Mutating a nanobody against a bacterial RelE/ParE family toxin

The starting design is a 122-residue nanobody with this sequence: QVQLQESGGGSVQAGGSLKLSCAASGRAFYLYTIGWFRQAPGQDREFVATITNDGRTNYADSVKGRFTISRDNAKNTGYLQMNSLKPEDTAVYYCAAGLFNLSEDPEDYQYWGQGTQVTVSS

It sits against a loop-rich surface of its target, a bacterial RelE/ParE family toxin from a type II toxin-antitoxin system: MENLRLTKQALGQLKKLNKSDKNTAKNIKSVLLSLNSGNITGEVLQGYSSFFKIRIGKFRLIHTTIDGILIVAIIEKRETVYKTFKHLVKNSDFLNL

Here is the predicted structure of the unmutated complex.
């Protein structure tokens, strides 16, 4: 947990899910623990070799590592995750923590 | 927020060489794909070369075998070695950075330098 951070977008999504879909939020938190411990790794994101994707039910989690810190870049529904990610990486510096 | 600044441009005779540099400031340069584009007066911006964060490259057909793209992540700098220069290589050369790999499309690059002039005389 000390070496894992969420972006503003990712944290906002998790907070929303804690209110609207607690089972999915619990599953995402379990994935965060497994990522932080090194027990799991995402698949390389197609077209973005600095990023990795994990499937969590209907959701996708995209992560990267900056200076030894694991960054959860986006948590988003499967249907919109690529569109949201493409938008954020082109139009803003969303990796600011 | 990445800022890019090109250097190394100038005038050279046909058959000569130049090496362009793209100095980056800002966070996490090593995550970015670096691209070089060029624009001659009255022309659209044209793809030249690109290199991913892990060293994979792609070149425009017009420069293959003559130009070599490289990078030094420790120095936050990208490079374009241009050999066997021709008058048609005359243009303003732009360095660009984006997170999408190996793209020839300028729209896939979020950050751009101000450009450096390269002039190749007959």
């Amino acid at each position: 947990m000390e070496n894992l951070r969420l972006t503003k977008q990712a944290l906002g999504q998790l907070k929303k899910l804690n209110k609207s879909d607690k089972n999915t939020a619990k599953n995402i938190k379990s994935v965060l623990l497994s990522l932080n411990s090194g027990n799991i790794t995402g698949e390389v994101l197609q077209g973005y070799s600095s990023f990795f994707k994990i499937r969590i039910g209907k959701f996708r989690l995209i992560h990267t590592t900056i200076d030894g810190i694991l960054i959860v870049a986006i948590i988003e529904k499967r249907e919109t995750v690529y569109k949201t990610f493409k938008h954020l990486v082109k139009n803003s510096d969303f990796l600011n923590l | 927020q990445v800022q890019l600044q090109e250097s190394g441009g100038g005038s050279v005779q046909a058959g000569g060489s130049l090496k362009l540099s793209c100095a980056a400031s800002g966070r996490a340069f090593y995550l970015y794909t670096i691209g070089w584009f060029r624009q001659a007066p009255g022309q659209d911006r044209e793809f030249v070369a690109t290199i991913t964060n892990d060293g994979r490259t792609n070149y425009a057909d017009s420069v293959k075998g003559r130009f070599t793209i490289s990078r030094d992540n420790a120095k936050n700098t990208g490079y374009l070695q241009m050999n066997s220069l021709k008058p048609e290589d005359t243009a303003v050369y732009y360095c660009a950075a984006g997170l999408f790999n190996l793209s020839e499309d300028p729209e896939d690059y979020q950050y751009w330098g101000q450009g450096t002039q390269v002039t190749v005389s007959s």

All structures and outcomes here come from computation, with nothing measured by experiment. Residues are numbered sequentially along each chain, not by an antibody scheme.

In the binder's CDR3, Asn101 hydrogen bonds to the target loop running from Gly47 to Phe51. Binder Phe100 rests against the same loop, Leu99 lies between it and target Val89, and binder Asp108 and Gln110 meet target Lys90. From CDR2, Asn53 and Arg56 hydrogen bond to serines in the loop, while Tyr30 and Leu31 of CDR1 reach target Asp67 and Ile66, respectively. Each mutant is made from, and compared with, the best design so far, called the incumbent.

Is Q110R, in CDR3, likely to be harmful to binding?

Result: No, it is likely very beneficial, and the mutant becomes the incumbent. Gln110 only leans against target Lys90. Arginine hydrogen bonds to the target backbone at Lys90 and Ser92, lies along Asn91 and Ser92, and forms a salt bridge with Asp93. Its long, positive side chain seems well suited to this stretch. Binder Tyr111 also gains contact with target Asp93, and binder Ala28 with target Ile66.

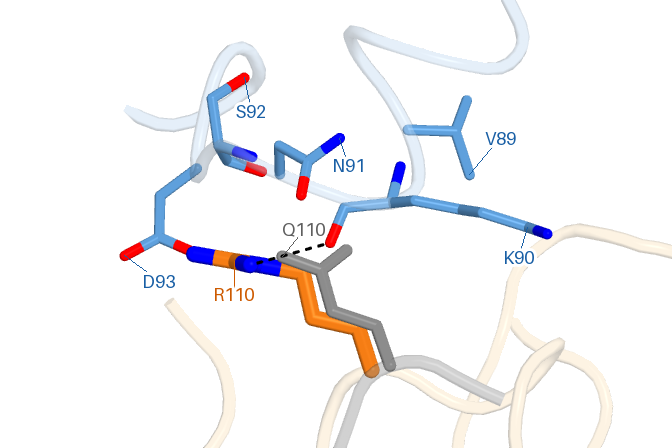
Q110R, with the old side chain in gray, the new one in orange, and target residues Val89 to Asp93 in blue. In every panel, a dashed line is a polar contact in that particular model; only those that persist from model to model count as bonds in the text.

How would binding shift if the binder took on D108Q in CDR3?

Result: It would likely weaken sharply. Asp108 forms a salt bridge with target Lys90, and the mutant cannot be placed reliably on the target. Neutral glutamine cannot supply that charge pairing, which may explain the loss.

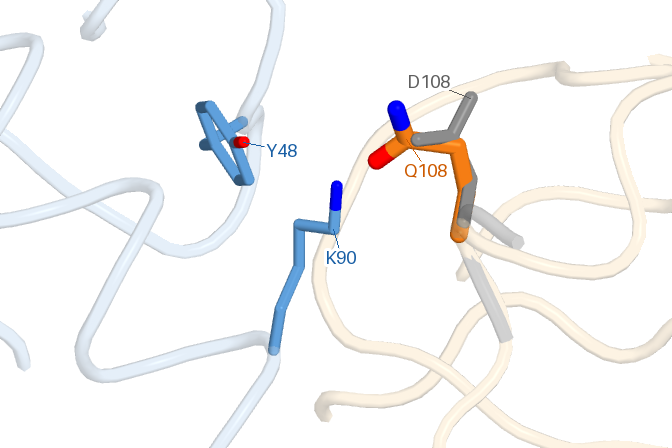
D108Q with target Tyr48 and Lys90.

Does L99E, in CDR3, strengthen or weaken the complex?

Result: It is predicted to weaken it greatly. Leu99 nestles among target Tyr48, Phe51, Val89 and Phe94, whereas the mutant yields no dependable binding arrangement. Burying a carboxylate in this hydrophobic patch is presumably costly.

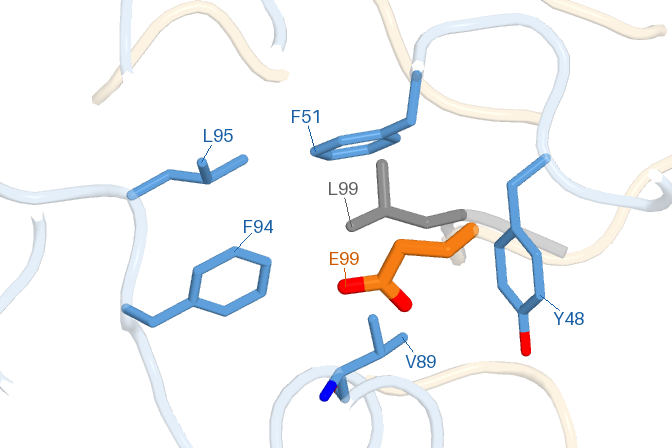
L99E, laid onto the earlier design's pose, with target Tyr48, Phe51, Val89 and Phe94.

Assuming the CDR3 mutant N101Q were built, would it be expected to beat the incumbent at binding?

Result: Probably not; it would fall far short. Asn101 pairs backbone to backbone with target Gly47 and hydrogen bonds to the target's Tyr48 and Ser49. With glutamine, the model finds no trustworthy fit. The amide is the same, so the extra methylene may carry it past its partners.

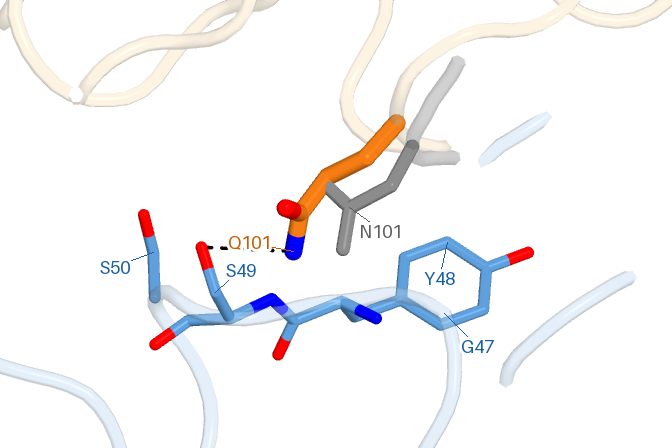
N101Q with target Gly47 to Ser50.

Is R110K likely to be harmful to binding?

Result: Yes, likely harmful. Lysine keeps the salt bridge to target Asp93 and the bond to the Ser92 backbone, but loses the bond to Lys90 and the close fit along Asn91 and Ser92. Binder Ala28, Arg56 and Tyr111 also lose contacts. Charge appears to be only part of what arginine's broad guanidinium group offers.

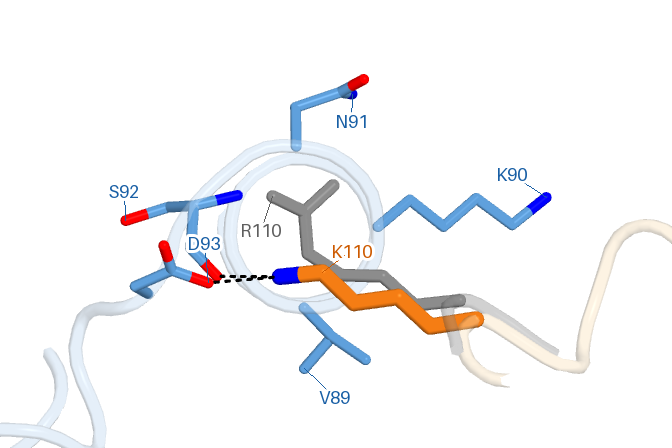
R110K with target Val89 to Asp93.

How would binding shift with L31V in CDR1?

Result: It would likely weaken. Valine preserves leucine's contacts with target Ser50, including a backbone hydrogen bond, but seems too short to reach target Ile66. Binder Asn101 also loses its bond to the backbone of target Tyr48.

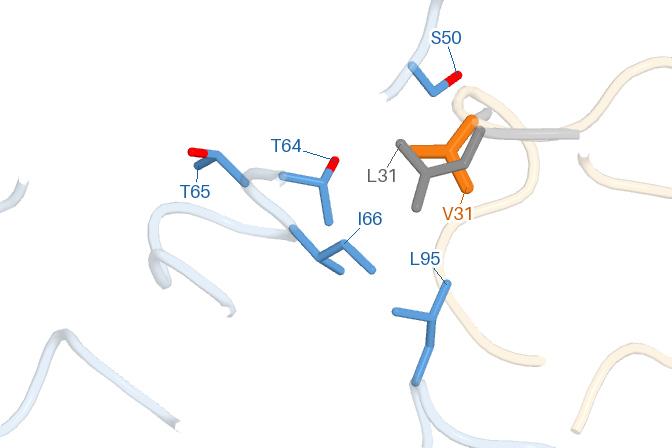
L31V with target Ser50, Thr64, Thr65 and Ile66.

Does D54G, in CDR2, strengthen or weaken the complex?

Result: It weakens the modelled complex severely. Asp54 only grazes target Ser49, yet the mutant has no reliable placement. The contacts do not explain this, although glycine's flexibility might unsettle the loop carrying binder Asn53 and Arg56.

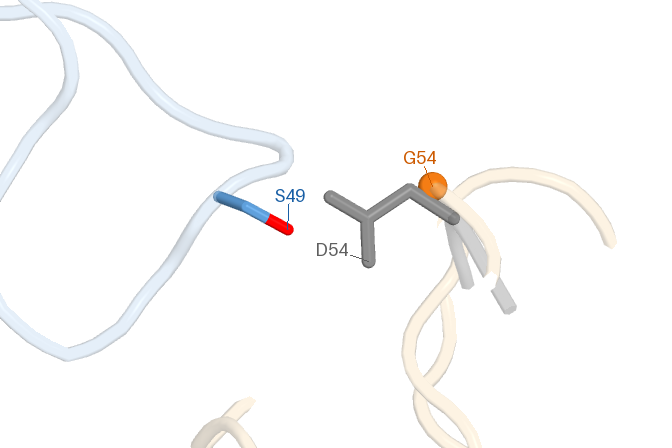
D54G with target Ser49.

If the CDR2 mutant R56E were built, would it be predicted to bind better than the incumbent?

Result: Probably not; it would trail by a wide margin. Arg56 hydrogen bonds to target Ser49, and with glutamate the binder's position becomes uncertain. The mutation both reverses the charge and removes a hydrogen bond donor, and either could be responsible.

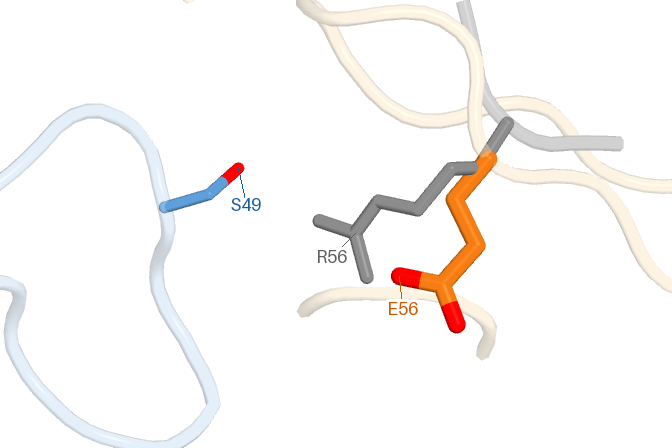
R56E with target Ser49.

Is Y30G, in CDR1, likely to harm binding?

Result: Yes, likely harmful. Tyr30 hydrogen bonds to the backbone and side chain of target Asp67, while glycine merely brushes target Ser50. Binder Arg110 and Tyr111 lose some contacts too, suggesting that the tyrosine helps steady the wider interface.

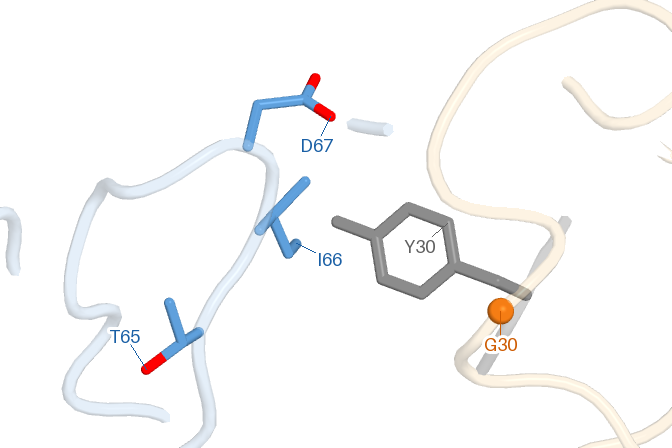
Y30G with target Thr65, Ile66 and Asp67.

How would binding shift if the binder took on D54L?

Result: It would likely weaken. Leucine, like aspartate, hardly meets target Ser49. Elsewhere, however, binder Ala28 loses contact with target Ile66, and binder Arg56 and Asn101 lose hydrogen bonds to target Ser49 and Tyr48, respectively. Together with the glycine mutant, this suggests that Asp54 supports the interface indirectly.

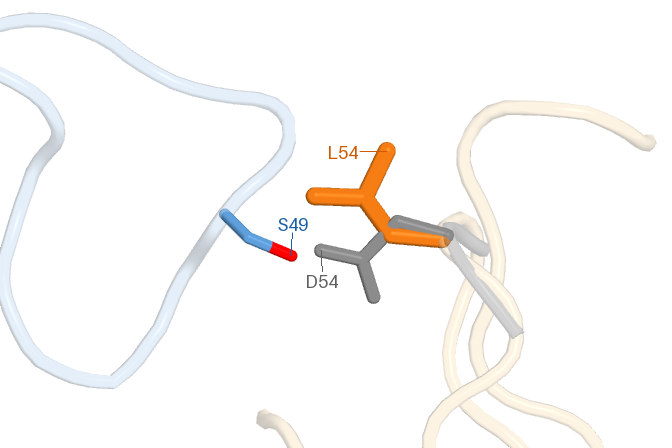
D54L with target Ser49.

Do N101D and L102G, made together in CDR3, strengthen or weaken the complex?

Result: They are predicted to strengthen it, and both join Q110R in the incumbent. Asp101 keeps asparagine's hydrogen bonds and extends its close contact from target Gly47 to Tyr48 and Ser49. A carboxylate of similar size is a plausible partner for backbone NH groups and a serine hydroxyl. Binder position 102 has no consistent target contact before or after, but glycine may let CDR3 settle differently, so neither mutation can be credited alone.

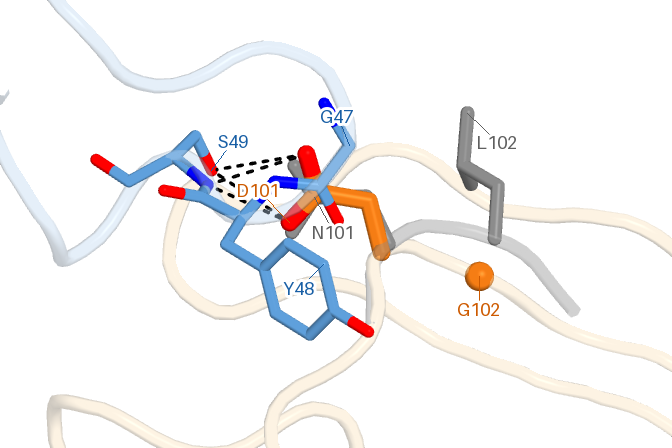
N101D and L102G with target Gly47, Tyr48 and Ser49.

Assuming R110Q were built into this incumbent, would the mutant be expected to bind better?

Result: Probably not; it would fall well short. Glutamine touches target Val89 and Lys90 and hydrogen bonds to the Val89 backbone, but gives up arginine's hydrogen bonds and its salt bridge to target Asp93. Arginine's advantage appears to persist in the altered CDR3.

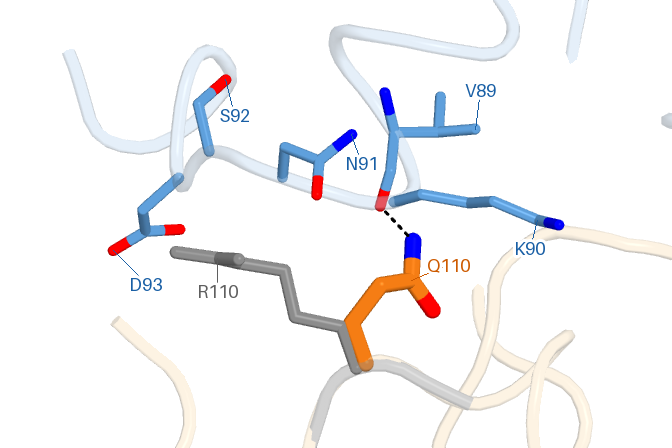
R110Q with target Val89 to Asp93.

Is D101T likely to be harmful to binding?

Result: Yes, likely very harmful. Threonine still hydrogen bonds to target Gly47 and Ser49, but loses the bond to the Tyr48 backbone and aspartate's snug fit along this loop. Its neutral, beta-branched side chain probably matches the site less well than either aspartate or asparagine.

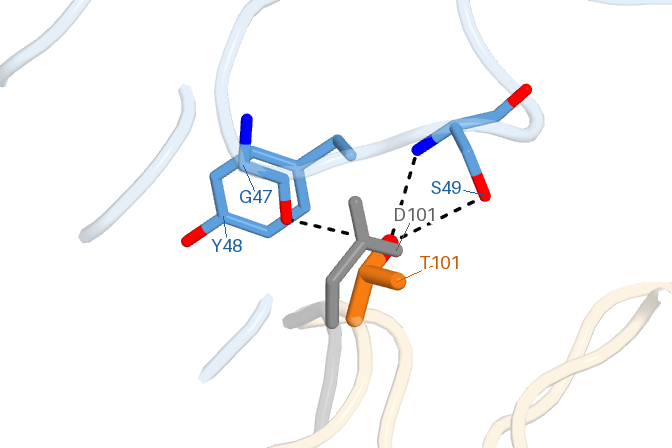
D101T with target Gly47, Tyr48 and Ser49.

How would binding shift with F100P in CDR3?

Result: It would probably not shift, and the incumbent stays. Phenylalanine lies against target Gly47 and Tyr48, and proline against target Tyr48 and Val89. The even trade suggests that an aromatic ring is dispensable here.

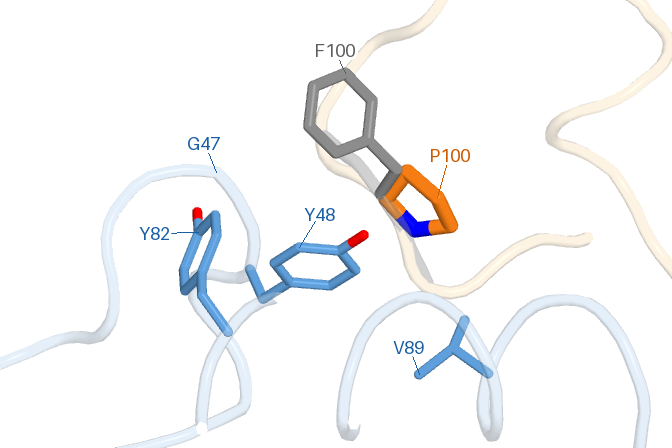
F100P with target Gly47, Tyr48, Tyr82 and Val89.

Do N53Q in CDR2 and L99I in CDR3 together strengthen or weaken the complex?

Result: They are expected to weaken it greatly. Asn53 hydrogen bonds to target Ser49 and Ser50, and binder Leu99 fits against target Phe51, Val89 and Phe94. The mutant has no convincing docked arrangement. Both mutations conserve chemistry, so length or branching probably matters, but their effects cannot be separated.

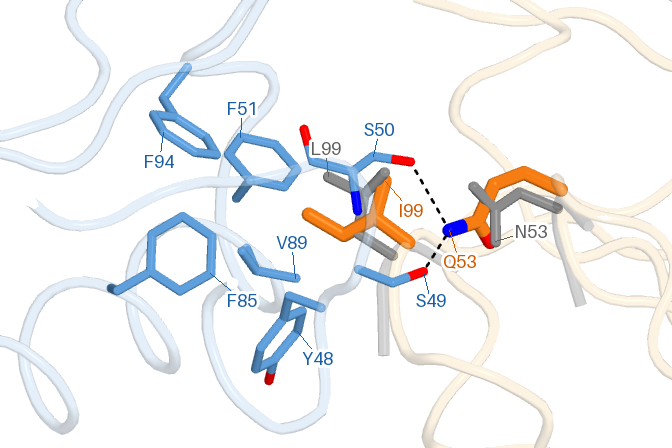
N53Q and L99I with target Ser49, Ser50, Phe51, Val89 and Phe94.

If the F100K mutant were built, would it be expected to beat the incumbent at binding?

Result: Most likely, yes, and it becomes the incumbent. Lysine keeps phenylalanine's contact with target Tyr48 and drops the one with Gly47. No new salt bridge or hydrogen bond appears, so the contacts leave the gain unexplained. Lysine may be able to rest against the tyrosine while leaving its charged tip in water.

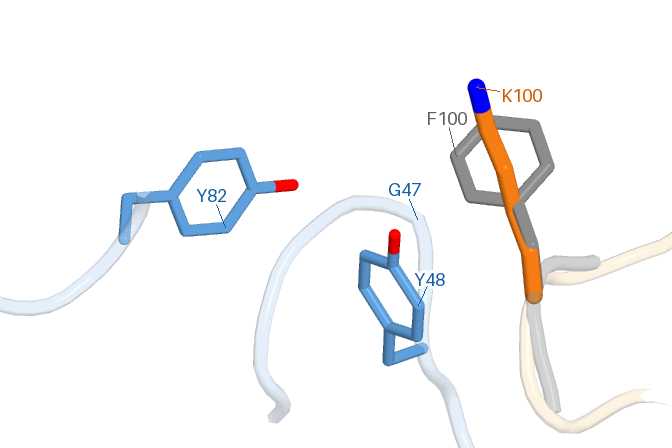
F100K with target Gly47, Tyr48 and Tyr82.

Are D101Q and R110L together likely to harm binding?

Result: Yes, likely by a large margin. Gln101 stays against the target loop and keeps the backbone pairing with Gly47, but loses the hydrogen bonds to Tyr48 and Ser49. Binder Leu110 only touches target Ser92, with none of arginine's polar contacts. Both losses plausibly contribute, in unknown proportions.

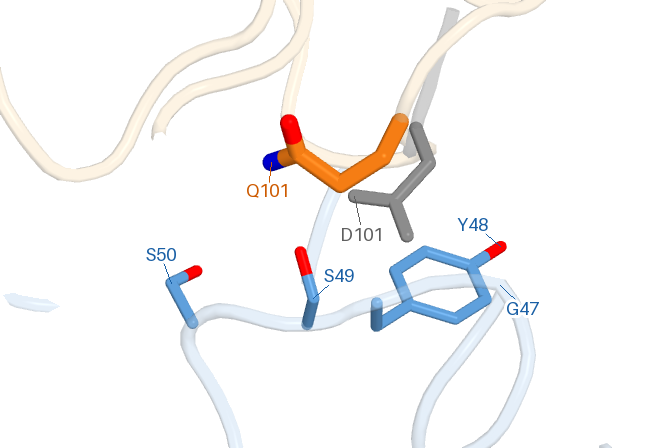
D101Q with target Gly47 to Ser50.

How would binding shift if the binder took on L31H?

Result: It would likely weaken. Histidine retains the contacts with target Ser50 and adds hydrogen bonds to target Thr64 and the Thr65 backbone, but loses touch with Ile66. Valine loses that contact too, which suggests that hydrophobic contact here is worth more than the added bonds.

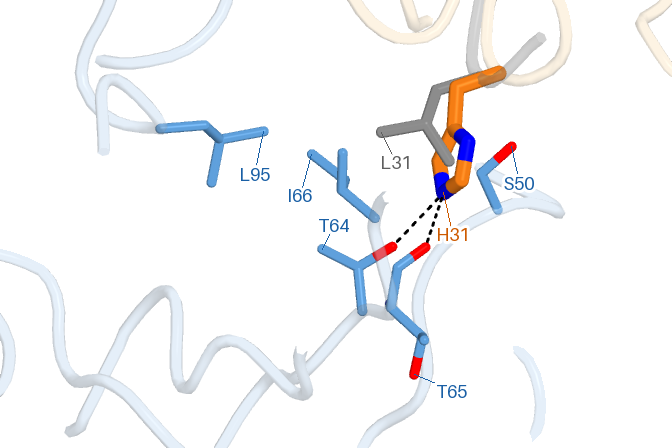
L31H with target Ser50, Thr64, Thr65 and Ile66.

Assuming a mutant with Y30N and N53D were built, would it be predicted to bind better than the incumbent?

Result: Probably not; it would fall short. Asp53 keeps asparagine's hydrogen bonds to target Ser49 and Ser50. Binder Asn30 loses tyrosine's bonds to target Asp67 and only skims Ser50. The resemblance to Y30G points toward position 30, though a cost from N53D cannot be excluded.

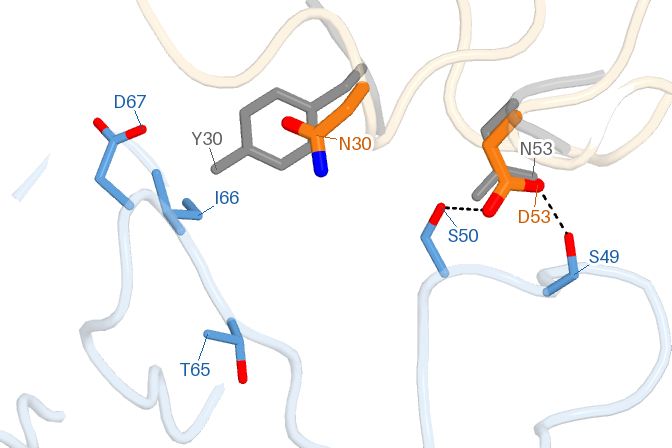
Y30N and N53D with target Ser49, Ser50, Ile66 and Asp67.

The best design overall carries F100K, N101D, L102G and Q110R, all in CDR3. It is predicted to bind far better than the starting design, and its interface is modelled with confidence. Its sequence is: QVQLQESGGGSVQAGGSLKLSCAASGRAFYLYTIGWFRQAPGQDREFVATITNDGRTNYADSVKGRFTISRDNAKNTGYLQMNSLKPEDTAVYYCAAGLKDGSEDPEDYRYWGQGTQVTVSS

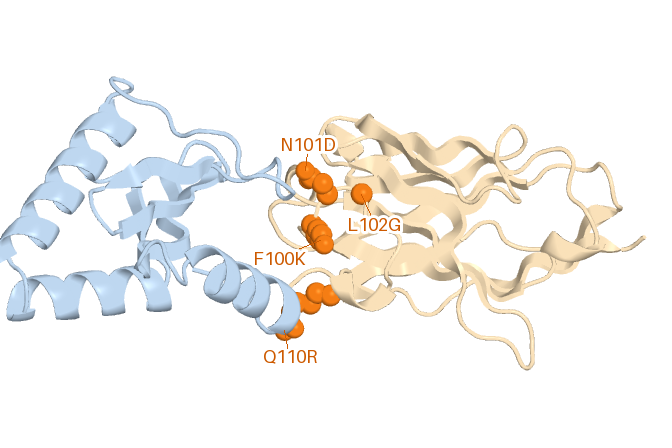
The final complex, with the target in pale blue, the binder in pale orange, and side chains that differ from the start as orange spheres.

The predictions favor a binder that holds both the target's Gly47 to Phe51 loop and its Val89 to Asp93 stretch. For the loop, they favor a short hydrogen bond acceptor at binder position 101, best as aspartate paired with Gly102, with support from Asn53, Asp54 and Arg56 in CDR2. For the other stretch, they favor complementary charges: binder Asp108 opposite target Lys90, and binder Arg110 reaching target Asp93 and the nearby backbone.

Hydrophobic contact is best supplied by leucines, at binder position 99 against target Phe51 and Val89, and at binder position 31 against target Ile66. Binder Tyr30 provides the reach to target Asp67. Binder position 100 is more permissive, with lysine the best of those tried.

The predictions argue against putting a negative charge at binder position 99 or 56, neutralizing 108, replacing Arg110 or Asp54, lengthening or beta-branching 101, shortening 30, and making 31 smaller or polar. Even conservative swaps can lower predicted binding, so this target appears to want the matching shape as well as the matching chemistry.